Q: What surface does this minibinder cover on the DUF1659 domain-containing protein from Dialister?

The target sequence is: MAATKNMTDIKLQVIVENGTTASGKKATKNISFNQIKLSATDDELLDAGKAVAGLLSTSLAGMRLVNTYDLTDAG

The starting binder, of 82 residues, is: MSRRELVRLLLAKLRILFRVLAIIAAEPTAEVLRRARNIIREFVRKARKAKSKRRIRRLAERSLRRILRVFPKNVKENGDDD

The two are predicted to dock like this:
């Protein structure tokens, strides 16, 4: 066994519609949740994103998880 | 949907957001949690006095942004990108 990966960070990106740009293209806005506790579940994260979109009275364009890992030599 | 029902709906969403932020944020202090609760209490107080659904929705959006700012290490708002 040569390598082990250990998760060190979870970031959630909530992408919502944000009107139209000057060129007529659909605009979006990211609301990023950073330094999330590693025990957070995908369901909890999805709930947060849905609540944010609902409070803004806008459409949810997407949600993205970004996970960061350190690689270490297991031995 | 009545104004009263709208207030209940938006309050439920604010409470869900607060509960999730309290769980997912790394080590929120008691002060941070107290500030977030006070923002929600203020939303209820102001929304009950509001005379239109539009005003209630604006209050909810303001409350959302205020709550997110109470967790500055954990929340960043970015501009237009894909």
């Amino acid at each position: 066994m040569a390598a082990t990966k250990n998760m060190t960070d979870i970031k959630l990106q909530v992408i919502v519609e944000n009107g139209t740009t000057a060129s007529g293209k659909k605009a979006t806005k990211n609301i990023s949740f950073n330094q999330i506790k590693l025990s957070a579940t995908d369901d909890e994260l999805l709930d947060a994103g849905k609540a944010v979109a609902g409070l803004l009275s806008t459409s949810l364009a997407g949600m993205r998880l970004v996970n960061t890992y350190d690689l270490t030599d297991a031995g | 949907m009545s104004r009263r029902e709208l207030v209940r709906l938006l309050l439920a969403k604010l409470r869900i957001l607060f509960r999730v932020l309290a769980i997912i944020a790394a080590e929120p202090t008691a002060e941070v949690l107290r500030r977030a609760r006070n923002i929600i209490r203020e939303f209820v107080r102001k929304a009950r006095k509001a005379k239109s659904k539009r005003r209630i929705r604006r209050l909810a959006e303001r409350s959302l942004r205020r709550i997110l700012r109470v967790f500055p290490k954990n929340v960043k708002e970015n501009g237009d990108d894909d």

A: It covers one face of a target helix, a neighbouring strand and the adjoining loops. All structures and outcomes here are computed predictions, not measurements. Each mutant is compared with the parent sequence, the best design so far.

Q: What does Glu27Arg do in the binder?

A: It leaves the score about level, so the parent sequence stays. Neither side chain at this loop position keeps contact with the target.

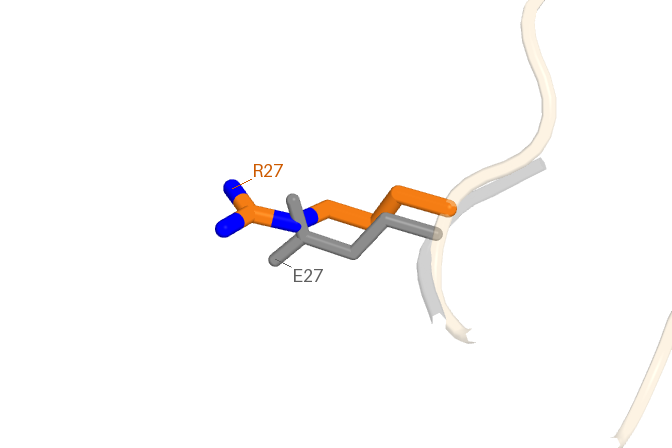
Glu27Arg, old side chain gray and new orange, with no target residue (blue in close-ups) near enough to draw. Throughout, dashed lines are the polar contacts of just the one model drawn; some don't hold up in repeat predictions, and the text doesn't count them.

Q: And Lys73Arg?

A: It ties by the score and is not kept. Both positive side chains only graze target Gln35 from a binder loop.

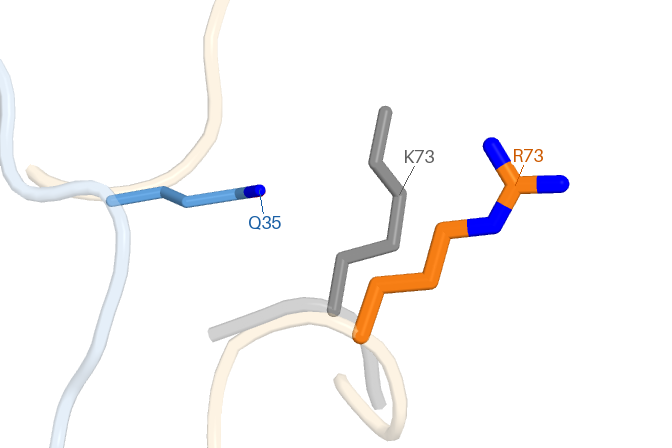
Lys73Arg beside target Gln35.

Q: What about Asp80Asn?

A: Again the score is essentially unchanged, and the parent sequence stands. In the binder's tail, aspartate merely brushes target Thr28, while asparagine rests against it and forms a backbone hydrogen bond, with no evident benefit.

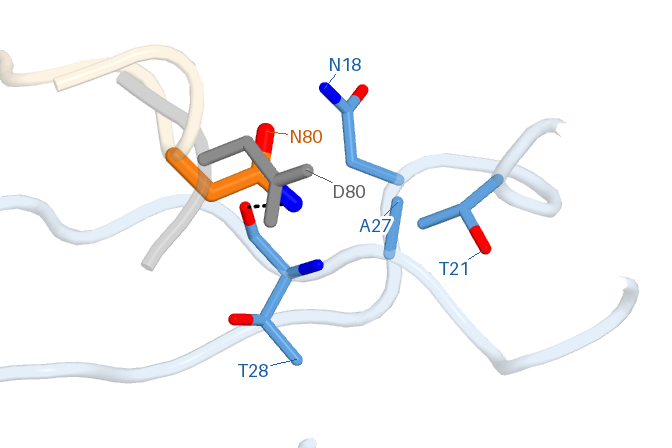
Asp80Asn with target Asn18, Thr21, Ala27 and Thr28.

Q: How do Leu10Ser, Leu17Met and Leu21Met fare together in the first helix?

A: They come out even by the score and are dropped. Met17 gains firmer contact with target Leu55 and Leu56, Met21 still meets target Phe33, and Ser10 gives up a faint contact. Binder Leu14 loses target Leu55, so gains and losses may cancel.

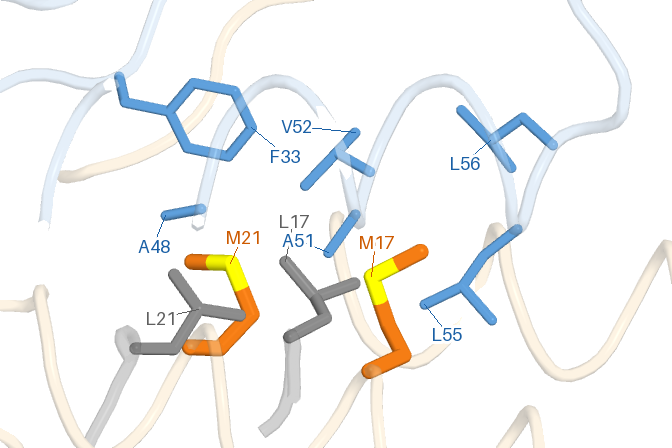
Leu17Met and Leu21Met with target Phe33, Val52, Leu55 and Leu56.

Q: What of Arg57Gln, Glu61Phe and Asn74Lys?

A: This mutant is inferior by the score and is discarded. In the parent sequence, Arg57 skims target Ser57, Glu61 lies against target Leu56, and Asn74 hydrogen-bonds to the backbone of target Asn34. The mutant cannot be placed reliably, so contacts cannot identify the cause.

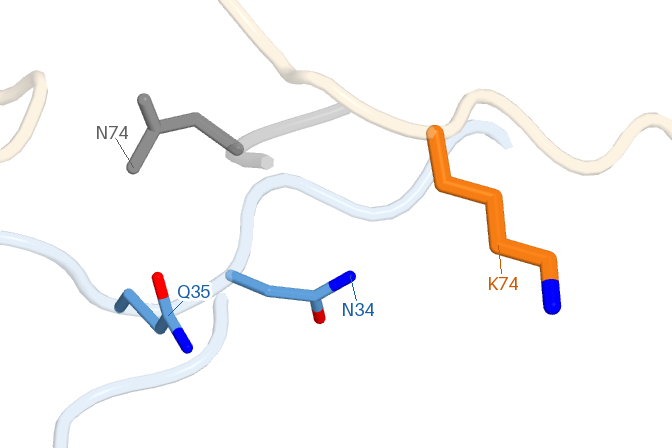
Asn74Lys overlaid on the parent sequence's pose, with target Asn34 and Gln35.

Q: And Val20Arg, Lys76Ser and Asp80Asn?

A: Far superior by the score, this mutant becomes the parent sequence. On the first helix, Val20 touches only target Ala48, whereas the longer arginine also reaches Asp47. Binder Leu17 settles against target Ala51 and Val52, and binder Lys13 hydrogen-bonds to the backbone of target Gly54. Meanwhile binder positions 76 and 74 lose backbone bonds to target Ser32 and Asn34. Closer helix packing may explain the gain, but no single substitution can take the credit.

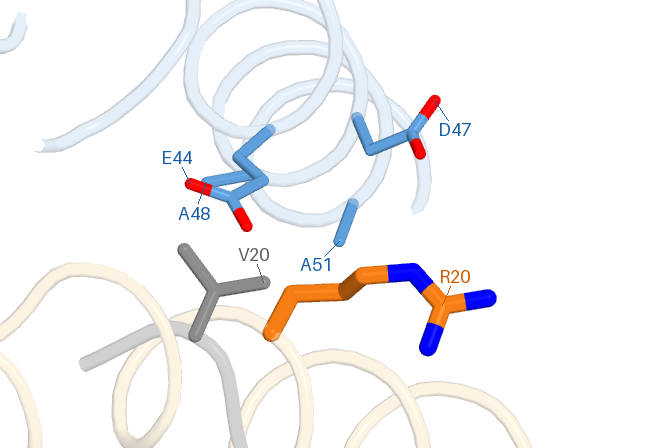
Val20Arg with target Glu44, Asp47, Ala48 and Ala51.

Q: What happens with Arg20Met, Asn74Gln and Asp82Thr?

A: The result is far inferior by the score and is set aside. Met20 trades target Asp47 for Glu44, and the contacts just gained by binder Leu17 and Lys13 disappear. Gln74 makes a backbone bond with target Asn34, while position 82 stays free. The added strand contact seemingly cannot make up for looser helix packing.

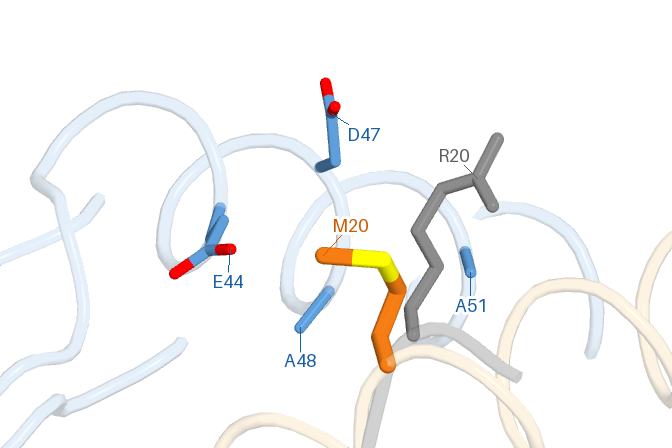
Arg20Met with target Glu44, Asp47, Ala48 and Ala51.

Q: How about Glu61Arg, Asn78Asp and Asp81Ser?

A: The score hardly moves, so the parent sequence remains. Position 61, on the third helix, loses its salt bridge to target Lys29 and its packing against Leu56, suggesting these are dispensable. Binder Asp78 and Ser81 make no lasting contact.

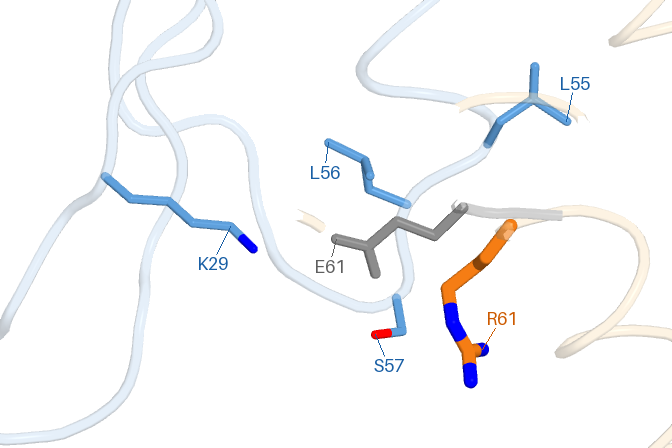
Glu61Arg with target Lys29, Leu55, Leu56 and Ser57.

Q: And Leu14Asp, Leu17Ile and Asn78Ile?

A: By the score, this mutant is far inferior, and it is dropped. Leu14 leans on target Leu55, but aspartate loses that contact, and the binder shifts. Ile17 keeps leucine's partners, and Ile78 bonds to target Thr28 through its backbone. A charge beside a hydrophobic patch is a plausible cause, though it is not isolated.

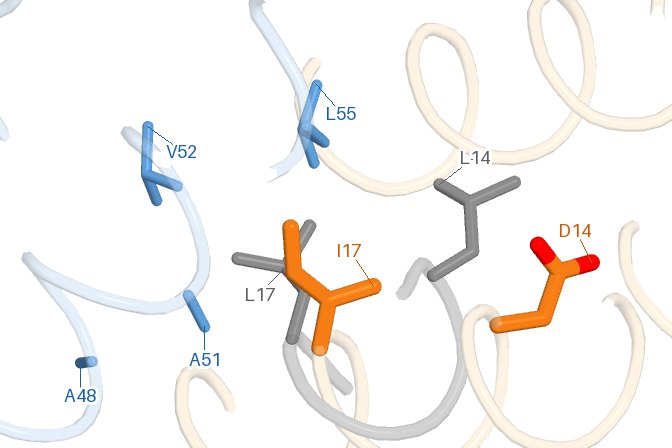
Leu17Ile and Leu14Asp with target Ala48, Ala51, Val52 and Leu55.

Q: What do Leu17Trp, Ile23Asn and Asp81Ser give?

A: Another mutant that is far inferior by the score and is not kept. Trp17 still meets target Ala51, Val52 and Leu55, Asn23 replaces packing against target Glu44 with a hydrogen bond, and Ser81 stays free. Binder Ile24, Ala26 and Leu64 each lose a packing contact, perhaps because the bulky ring props the surfaces apart, though Asn23 may contribute.

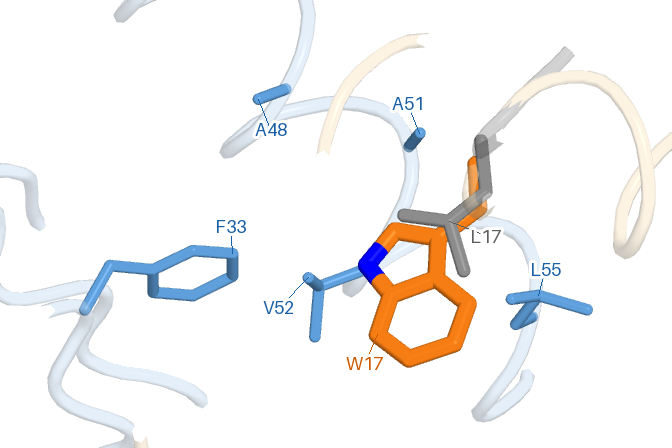
Leu17Trp with target Phe33, Ala51, Val52 and Leu55.

Q: What about Arg20Glu alone?

A: It is comparable by the score, and arginine stays. Glutamate still lies against target Asp47 and Ala48 and adds Ala51, despite sharing the aspartate's negative charge. Positive charge therefore seems unnecessary here, and a long, polar side chain may suffice.

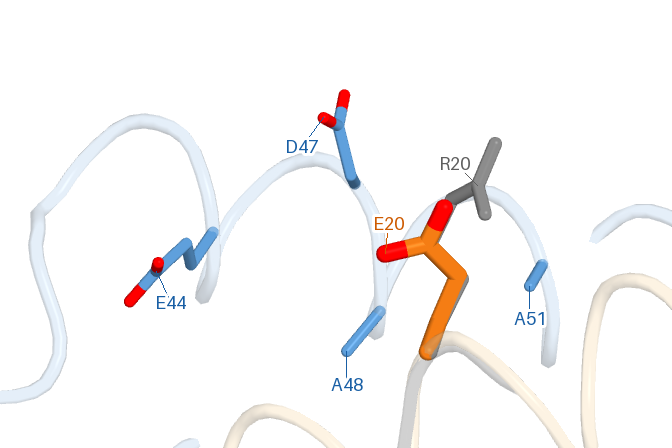
Arg20Glu with target Glu44, Asp47, Ala48 and Ala51.

Q: And Ile24Gln, Pro72Ser and Asn80Tyr?

A: That combination is far inferior by the score and is discarded. In the parent sequence, Ile24 nestles among target Phe33, Ile36, Ala40, Glu44, Leu45 and Ala48, Pro72 covers target Phe33 through Gln35, and Asn80 is free. Polar replacements probably suit the two packed sites poorly, but the mutant has no dependable pose to confirm this.

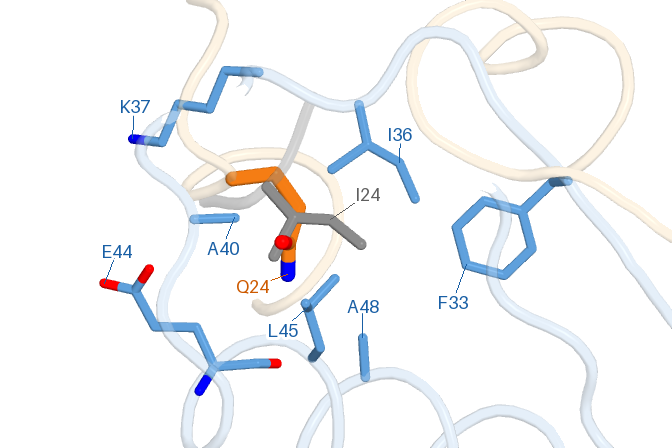
Ile24Gln overlaid on the parent sequence's pose, with target Phe33, Ile36, Ala40, Leu45 and Ala48.

Q: What does Pro72Phe do?

A: It is superior by the score and becomes the parent sequence. This loop residue keeps target Phe33 and Asn34 and now reaches Ile36 instead of Gln35, so the aromatic ring plausibly covers the hydrophobic side chains better. Binder Lys73 and Asn74 gain hydrogen bonds to target Asn34, as does Arg20 to the backbone of target Asp47, although binder Leu21 loses target Phe33.

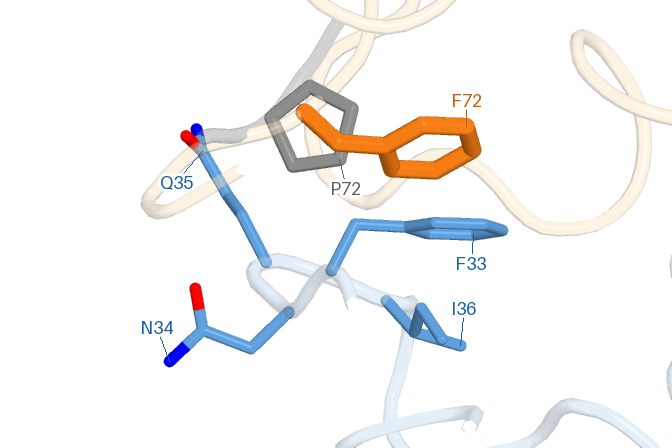
Pro72Phe with target Phe33, Asn34, Gln35 and Ile36.

Q: How do Lys13Leu, Glu61Ile and Ser76Asn compare?

A: They are level by the score and are not adopted. Leu13 and Ile61 keep packing against target Leu55 and Leu56, respectively, but cannot make the old side-chain hydrogen bonds. Asn76 retains serine's backbone pairing with target Ser32.

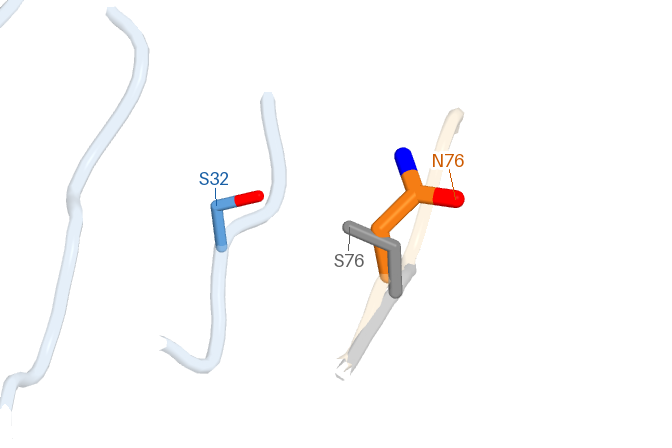
Ser76Asn beside target Ser32.

Q: And the reversal, Asn80Asp?

A: It makes no real difference to the score, so asparagine stays. Both residues hydrogen-bond to target Thr28, and new contacts between binder Asp82 and target Ser23 bring no apparent gain.

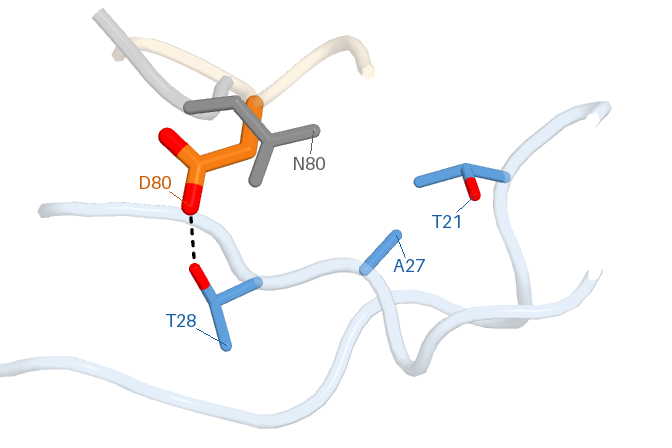
Asn80Asp with target Thr21, Ala27 and Thr28.

Q: What about Asn80Gly?

A: This too ties by the score and is left aside. Glycine keeps only the backbone pairing with target Thr28, suggesting the side chain adds little.

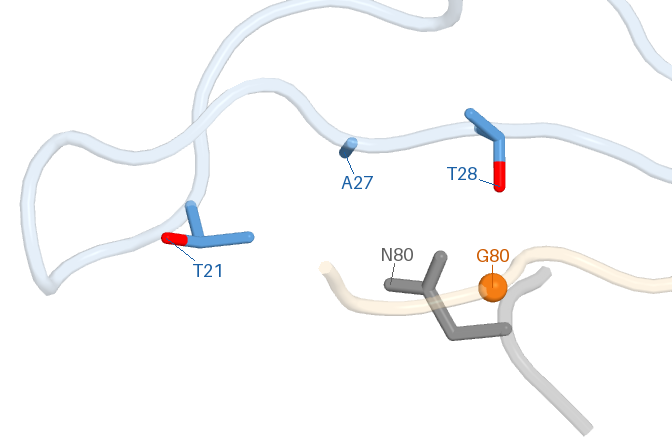
Asn80Gly with target Thr21, Ala27 and Thr28.

Q: And Ala25Leu?

A: The score is much the same, so alanine remains. Either loop residue only grazes target Lys37, and binder Ala26 loses its contacts with target Gln35 at no clear cost.

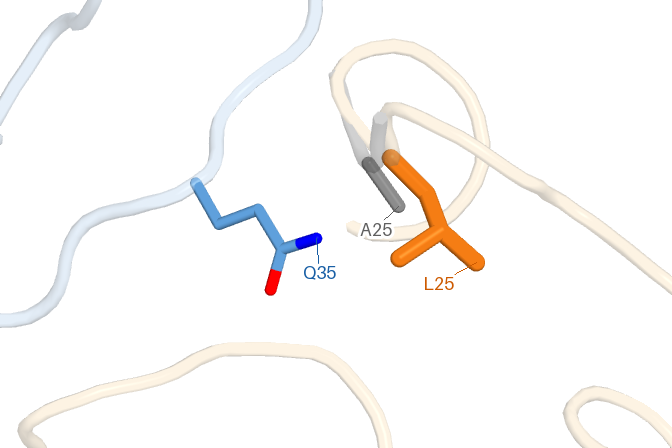
Ala25Leu beside target Gln35.

Q: Which design is best overall?

A: The one carrying Val20Arg, Pro72Phe, Lys76Ser and Asp80Asn. It is far superior to the start by the score, and its interface is confidently predicted.

Its sequence is: MSRRELVRLLLAKLRILFRRLAIIAAEPTAEVLRRARNIIREFVRKARKAKSKRRIRRLAERSLRRILRVFFKNVSENGNDD

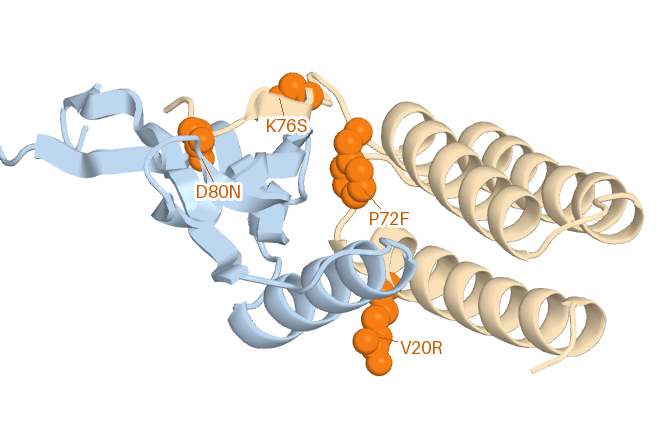
The final complex, target pale blue and binder pale orange, with side chains that differ from the start as orange spheres.

Q: What does this target want from a binder?

A: The predictions favor hydrophobic side chains at binder positions 14, 17 and 64 against the target helix around Val52 and Leu55, and isoleucine at 24 in the pocket by target Ile36 and Leu45. They favor phenylalanine at 72 over target Phe33 and Ile36, the only gain traced to a single substitution. At 20, a long side chain of either charge serves. Binder residues 73, 76, 78 and 80 pair with the target strand through their backbones, and their side chains appear to matter less.

The predictions argue against polar residues at 14, 23 or 24, tryptophan at 17, methionine at 20, serine at 72 and replacing Asn74, though each warning comes from a mutant with several substitutions.